Target, an acyl-CoA thioesterase from a Magnetococcales bacterium: MSIVDPKNIVLKAFVMPPDLNFHGTLFGGAMLAYLDQAGAMVAQKRSKSRVFLVAMNKANFMAPSMLNDSITIYGKVAHVGNTSMTIQLEAWREDPITQEKQLSAEAEATYVSIDSNLKPWPVDR

Starting minibinder, 66 residues: SLSPIEQSLAFFRNWGEYFLSSGADSPNDLRAFRALLRILQAFGDSEQREEAERIYREVLDFLARR

Predicted starting complex, target first:
């Protein structure tokens, strides 16, 4: 639960109709896109650089997210290499009626900092 | 976040050159470099896989000798 902290909030969104599957729950691909956006934001801030997603590991979907749920994505840097950053990510849903909060998805994403020619360069320069 | 296999191989080449020119070998970088190798092995054609594997071995051999 150490990642669940106001300082680690990266993204907030509502589950919207275009993002639903035919079951009425958030499309898994949409959740992965939110997680990637959040991870890239953390990595860009850490490196002051554009970044390239190399891998998304340990992606788990714990609970469905429903129309009108709010999604809060927490992110923090787990590891920093010379050119790479691994970001720990958790997406938490909140039911708009009960206000119950629940871990909906988690992932670990690795980004490489890149220069204006899209070539890898050091995270710390 | 998904790029064409050819773009992934081009990026892999550039990253390989970075290791060879810098000599830097962070564990996190090498883990990620191997993860990209596995993608190229899974989705590349035989020439792309062979090239990725040659680059990987060259980087590892270089880092081991420095």
């Amino acid at each position: 639960m150490s990642i669940v902290d106001p300082k680690n909030i990266v993204l907030k969104a509502f589950v919207m109709p275009p993002d639903l599957n035919f079951h009425g729950t958030l499309f898994g691909g949409a959740m992965l896109a939110y997680l990637d956006q959040a991870g890239a934001m953390v990595a860009q801030k850490r490196s002051k650089s554009r970044v390239f997603l190399v891998a998304m590991n340990k992606a788990n979907f714990m609970a469905p997210s429903m129309l009108n749920d709010s999604i809060t994505i927490y992110g923090k840097v787990a590891h920093v290499g010379n050119t790479s950053m691994t970001i720990q990510l958790e997406a938490w849903r909140e039911d708009p009626i009960t206000q119950e909060k629940q871990l909906s998805a988690e992932a670990e994403a690795t980004y490489v900092s890149i220069d204006s020619n899209l070539k890898p360069w050091p995270v710390d320069r | 976040s998904l790029s064409p296999i050819e773009q992934s191989l081009a990026f892999f080449r550039n990253w390989g050159e970075y290791f060879l020119s810098s000599g830097a070998d962070s564990p996190n970088d090498l883990r990620a470099f191997r993860a990209l190798l596995r993608i190229l092995q899974a989705f590349g054609d035989s020439e792309q896989r062979e090239e990725a594997e040659r680059i990987y071995r060259e980087v590892l051999d270089f880092l081991a000798r420095r």

The site combines a nonpolar patch, formed by the target's strand residues Phe52, Val54 and Val112 and loop residues Ile114 and Pro120, with a polar turn running from Gly81 to Ser84. The binder's first helix lies across the patch, while the following loop and the start of its second helix meet the turn. Binder residues discussed here are numbered below 40, and target residues above 50.

All structures and binding outcomes are computed predictions, not measurements. Each trial mutates the best design so far, called the parent.

## Trial 1: N28H

With N28H in place, predicted binding is about the same as for the parent, which is retained. In the second helix, Asn28 hydrogen-bonds to the target's Ser84 and Thr86, whereas histidine rests against His79 and Gly81. Those bonds appear dispensable, or the new packing offsets their loss.

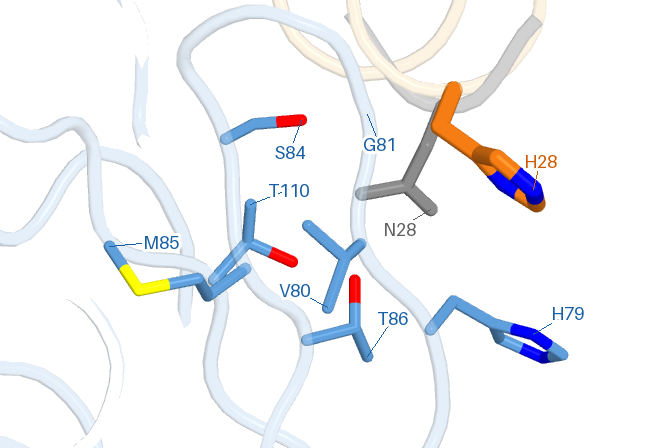
N28H near target His79, Gly81, Ser84 and Thr86, with the old side chain gray, the new one orange and target residues blue. Only one of the repeated predictions is pictured each time, with dashes for its possible hydrogen bonds; the discussion ignores those that don't recur across predictions.

## Trial 2: S1L

S1L seems to help predicted binding, and the variant becomes the parent. Neither serine nor leucine at the N-terminus makes steady contact with the target, and Asn14 loses its packing on Lys119. The contacts do not explain the gain.

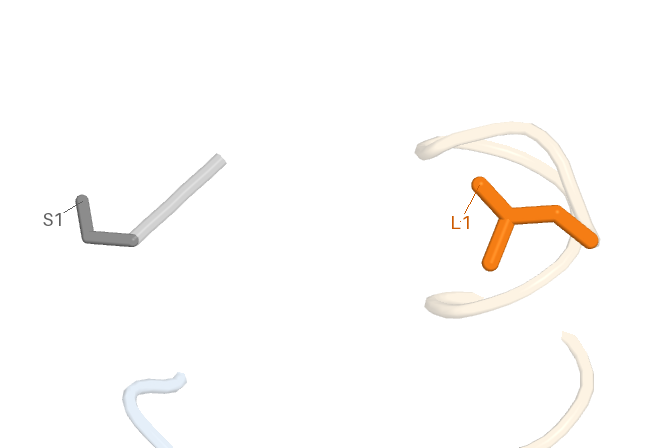
S1L, with the old binder superposed on the new pose and no target residue close enough to draw.

## Trial 3: N14T

Next to the parent, the N14T variant is predicted to bind worse. Asn14, in the first helix, only grazes the target's Leu118, Lys119 and Pro120. Threonine packs on Lys119, but its β-branched side chain may suit the helix less well. Asn14 stays.

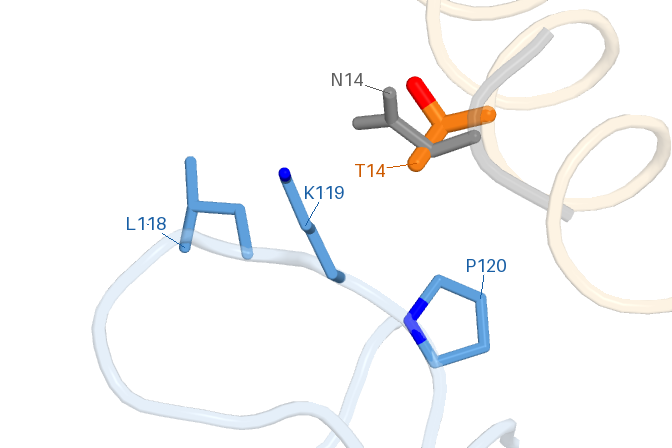
N14T beside target Leu118, Lys119 and Pro120.

## Trial 4: F11V and D29S

Upon F11V and D29S, the complex is predicted to form far less readily, and no reliable pose emerges. In the parent, Phe11 covers the target's Phe52, Val112, Ile114 and Pro120, while Asp29 hydrogen-bonds to the backbone of Asn82, Thr83 and Ser84 and to the latter two side chains. Both replacements are shorter and could forfeit these contacts, but their effects cannot be separated. Neither is kept.

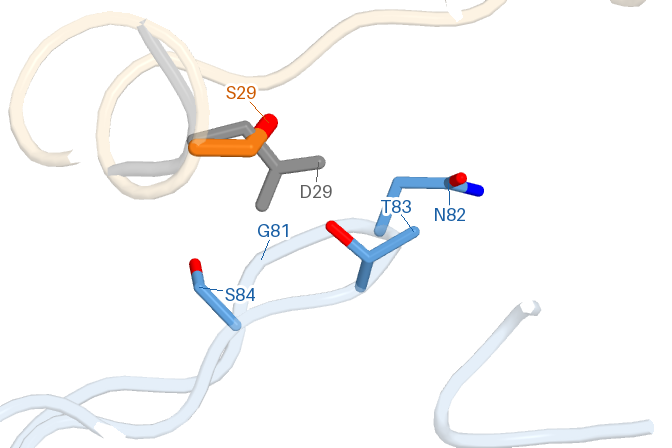
D29S superposed on the parent's pose, beside target Gly81 to Ser84.

## Trial 5: Y18S

Under Y18S, interaction with the target is expected to be strongly disfavoured, so the mutation is dropped. Tyr18, in the first helix, hydrogen-bonds to Asn82 and packs on it, Thr83 and Pro120. The variant has no dependable pose. Serine keeps a hydroxyl but probably lacks the reach to bridge the turn and the patch.

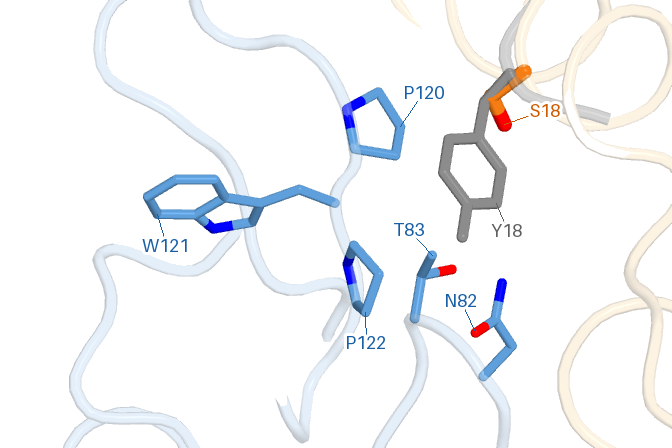
Y18S near target Asn82, Thr83 and Pro120.

## Trial 6: D29Y

Following D29Y, predicted binding is greatly reduced, and the binder cannot be placed with confidence. The compact carboxylate of Asp29 is well suited to accepting hydrogen bonds from the target turn's backbone amides and hydroxyls. A bulky phenol presumably cannot reproduce that arrangement, and aspartate is retained.

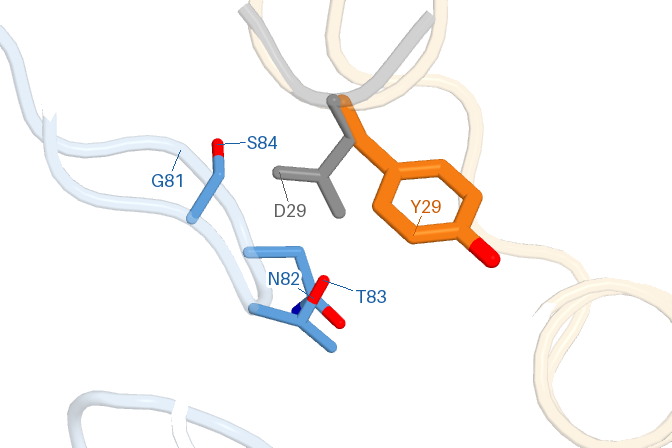
D29Y superposed on the parent's pose, beside target Gly81 to Ser84.

## Trial 7: N14Q

With N14Q in place, predicted binding is weaker, and the parent stands. Glutamine, like asparagine, only brushes the target's Leu118 to Pro120, so the contacts offer no explanation. Since glutamine is comfortable in helices, branching cannot be a general account of the losses at this position.

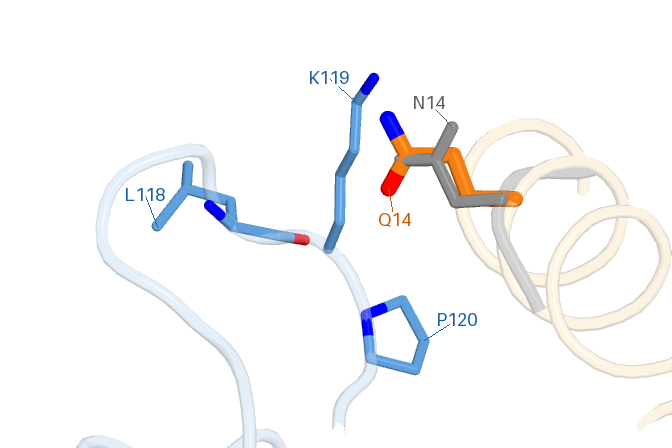
N14Q beside target Leu118, Lys119 and Pro120.

## Trial 8: L36F

L36F seems to hurt predicted binding and is set aside. Leu36, in the second helix, scarcely reaches the target's Val54, whereas phenylalanine packs on both Val54 and Phe52. Asn14 and Ala24 also gain packing, but hydrogen bonds from Trp15 to Thr83 and from Ser26 to the Asn82 backbone disappear. The larger ring may shift the binder at the expense of the turn.

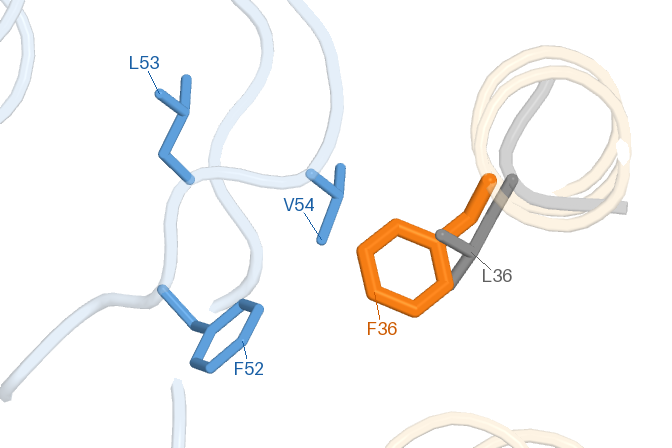
L36F against target Phe52 and Val54.

## Trial 9: N14Q and D29L

The variant carrying N14Q and D29L is predicted to bind far worse than the parent, has no trustworthy pose, and is discarded. N14Q alone costs less, which implicates D29L in the further drop. Leucine resembles aspartate in shape, but its side chain cannot hydrogen-bond to the target's turn.

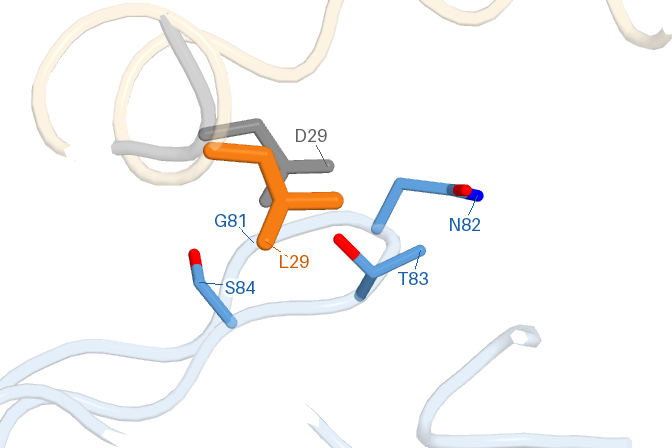
D29L superposed on the parent's pose, beside target Gly81 to Ser84.

## Trial 10: W15V

Upon W15V, the complex is predicted to form much less readily, and its geometry becomes uncertain. From the first helix, Trp15 packs on the target's Val54, Val112 and Pro120 and hydrogen-bonds to Thr83. Valine offers neither the broad indole surface nor its NH donor, which probably explains the loss. Tryptophan remains.

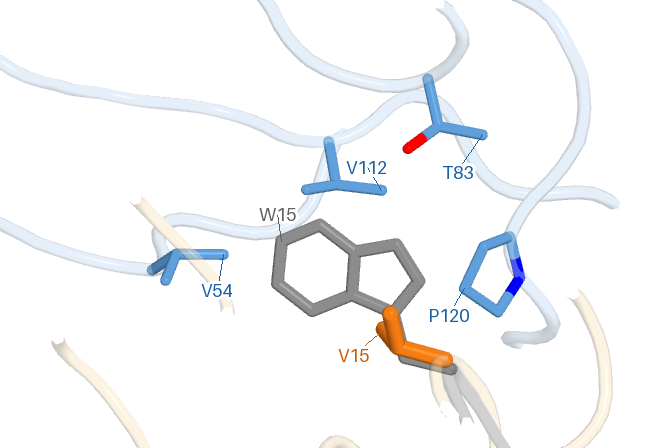
W15V superposed on the parent's pose, among target Val54, Thr83, Val112 and Pro120.

## Trial 11: S26D

Under S26D, interaction with the target is expected to be favoured, and this variant becomes the parent. In the binder's loop, Ser26 packs on Gly81 and hydrogen-bonds to the Asn82 backbone; aspartate packs on both residues without that bond. Elsewhere, Asn14 gains a hydrogen bond to the Leu118 backbone and Glu17 a salt bridge with Lys119, while Asn28 loses both its hydrogen bonds and the Asp29 backbone loses one to Ser84. The benefit may come from a small reseating of the whole binder.

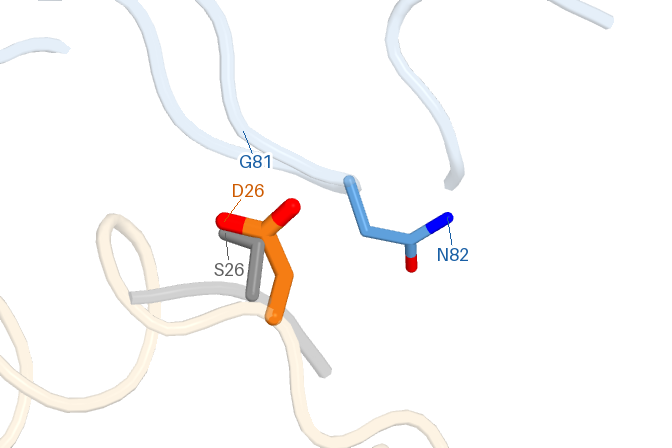
S26D beside target Gly81 and Asn82.

## Trial 12: N28D and I39V

Following N28D and I39V, predicted binding is essentially unaltered, and neither is carried forward. Asp28 packs on and hydrogen-bonds to the target's His79, which Asn28 only skims. Further along the second helix, Val39 gives up the faint contact of Ile39 with Val54. Either both changes matter little or they cancel.

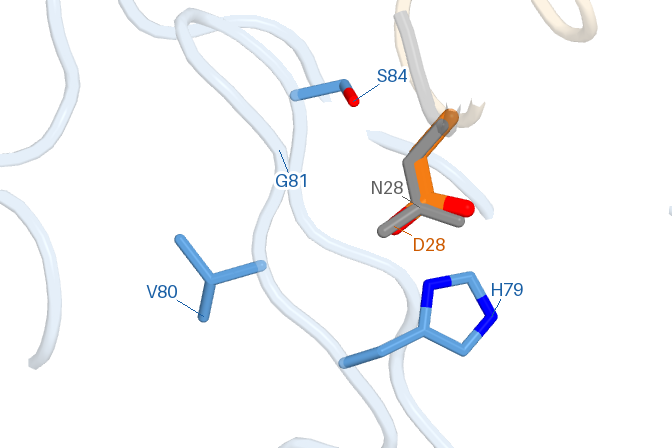
N28D near target His79, Val80, Gly81 and Ser84.

## Trial 13: Y18N and I39Y

With Y18N and I39Y in place, predicted binding is far weaker, no convincing pose is found, and the parent is kept. Removing the Tyr18 ring from the target's Thr83 and Pro120 could suffice, as Y18S suggests, although a tyrosine at 39 might also crowd Val54.

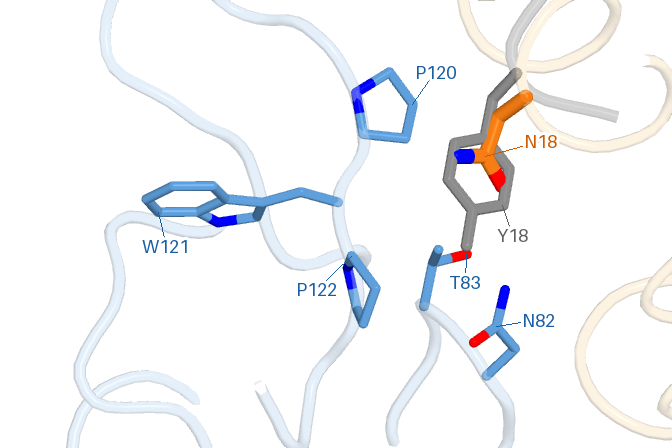
Y18N near target Asn82, Thr83 and Pro120.

## Trial 14: F11H

F11H seems to hurt predicted binding severely and is not kept. Histidine still packs on the target's Phe52 but loses Val112, Ile114 and Pro120. New packing by Trp15 on Ser84 and Asp29 on Gly81 does not compensate. The polar imidazole is probably a poor match for this hydrocarbon surface.

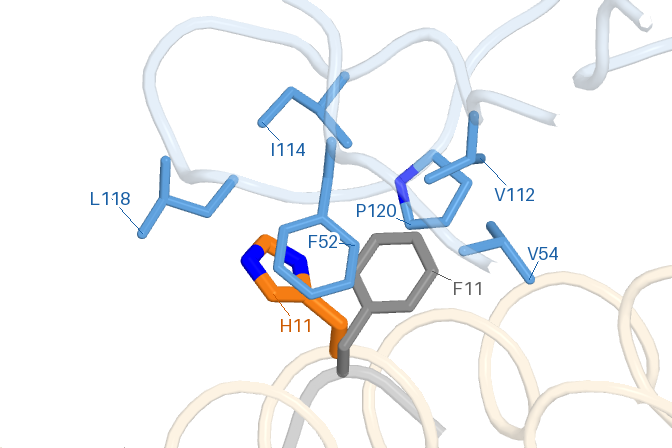
F11H near target Phe52, Val112, Ile114 and Pro120.

## Trial 15: L36A

The L36A variant is predicted to bind about as well as the parent, which stays. Alanine, like leucine, makes only glancing contact with the target's Val54, while Ile39 gains packing on Ala55 and Asp29 on Gly81. Together with L36F, this suggests that position 36 tolerates less bulk better than more.

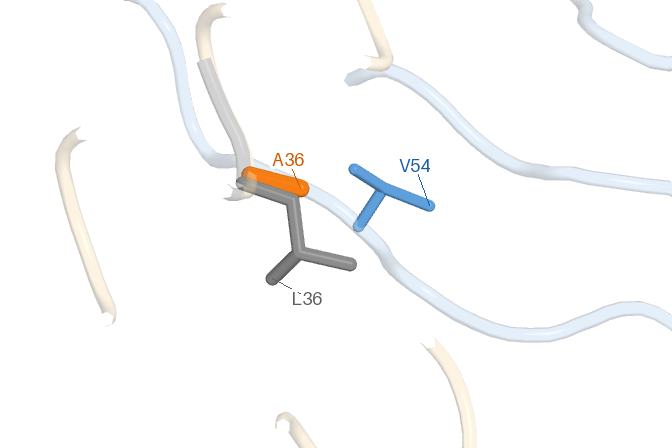
L36A beside target Val54.

## Trial 16: F11Y and Y18W

Upon F11Y and Y18W, the complex is predicted to form far less readily, with no well-defined pose, and both are dropped. Tyr11 would bring a hydroxyl into the target's nonpolar patch, and Trp18 would put a larger ring where tyrosine bonds to Asn82. Either could be responsible.

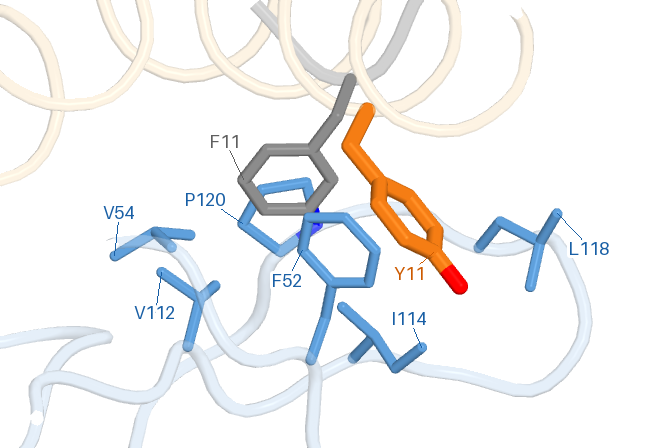
F11Y near target Phe52, Val112, Ile114 and Pro120.

## Trial 17: W15M

Under W15M, interaction is expected to be disfavoured, so Trp15 is retained. Methionine only brushes the target's Val112 and Pro120, losing the Val54 packing and the Thr83 hydrogen bond. Asp26 also loses its packing on Asn82, though Asp29 regains its backbone bond to Ser84. The penalty is milder than with valine in the earlier parent, perhaps because methionine fills more of the space.

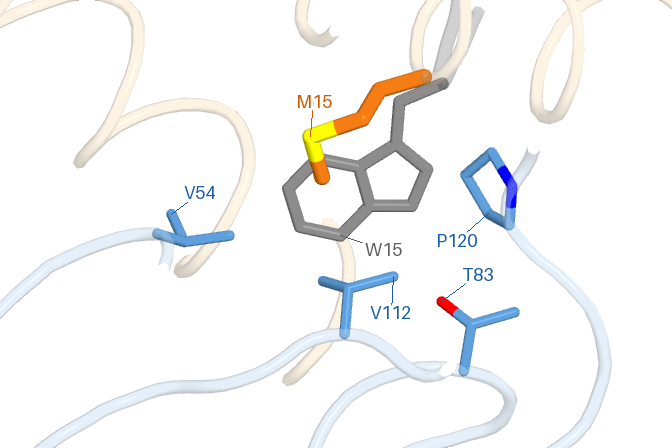
W15M among target Val54, Thr83, Val112 and Pro120.

## Trial 18: F11L and A24D

Following F11L and A24D, predicted binding is enhanced, and both are adopted. Leu11 keeps the target's Phe52, Val112 and Pro120 and exchanges Ile114 for Leu118, while Gln7 gains packing on Phe52. In the loop, Asp24 packs on and hydrogen-bonds to Asn82, which alanine hardly reaches. Tyr18 loses its Asn82 bond and Pro120 contact, and the Glu17 salt bridge disappears. Both mutations are chemically plausible gains, but neither is tested alone.

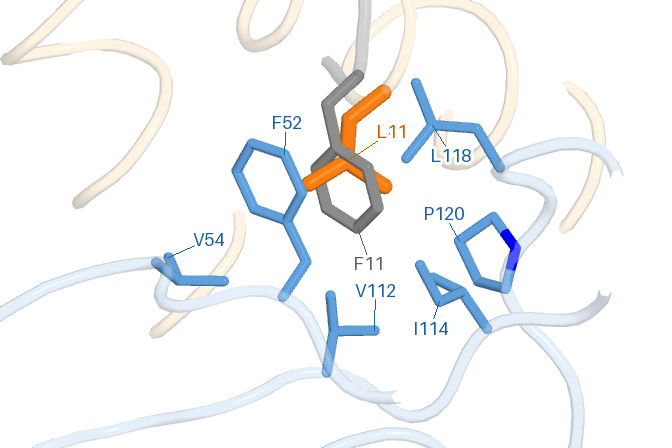
F11L near target Phe52, Val112, Ile114, Leu118 and Pro120.

## What the target asks of a binder

The best design carries S1L, F11L, A24D and S26D. It has a confidently modelled interface and is predicted to bind far better than the starting design.

Final sequence: LLSPIEQSLALFRNWGEYFLSSGDDDPNDLRAFRALLRILQAFGDSEQREEAERIYREVLDFLARR

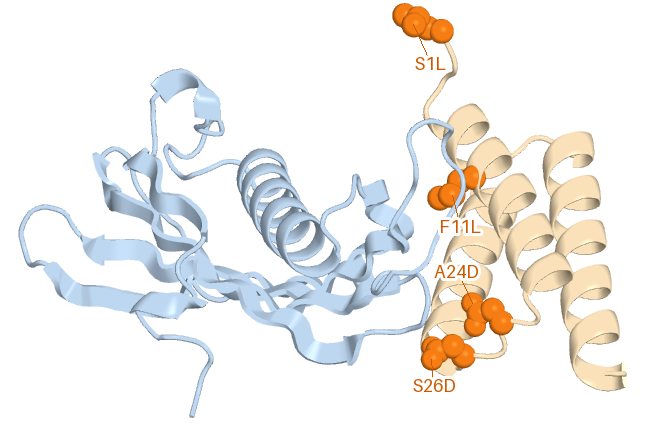
The final complex, with the target pale blue, the binder pale orange and side chains that differ from the start as orange spheres.

The predictions favour a binder whose interface rests on positions 11, 15, 18 and 29. Over the target's nonpolar patch, they call for a sizeable hydrophobic residue at 11, leucine or phenylalanine, and tryptophan at 15, which also bonds to Thr83. At the turn, they favour tyrosine at 18 and aspartate at 29, whose carboxylate collects hydrogen bonds from Asn82, Thr83 and Ser84. Aspartate is also preferred at 26, and possibly at 24, beside Asn82. Asparagine is the best residue tried at 14, position 28 appears tolerant, and the benefit of Leu1 is unexplained.

The changes to avoid, on these predictions, are a polar ring at 11, smaller side chains at 15 or 18, loss of the carboxylate at 29, and added bulk at 36.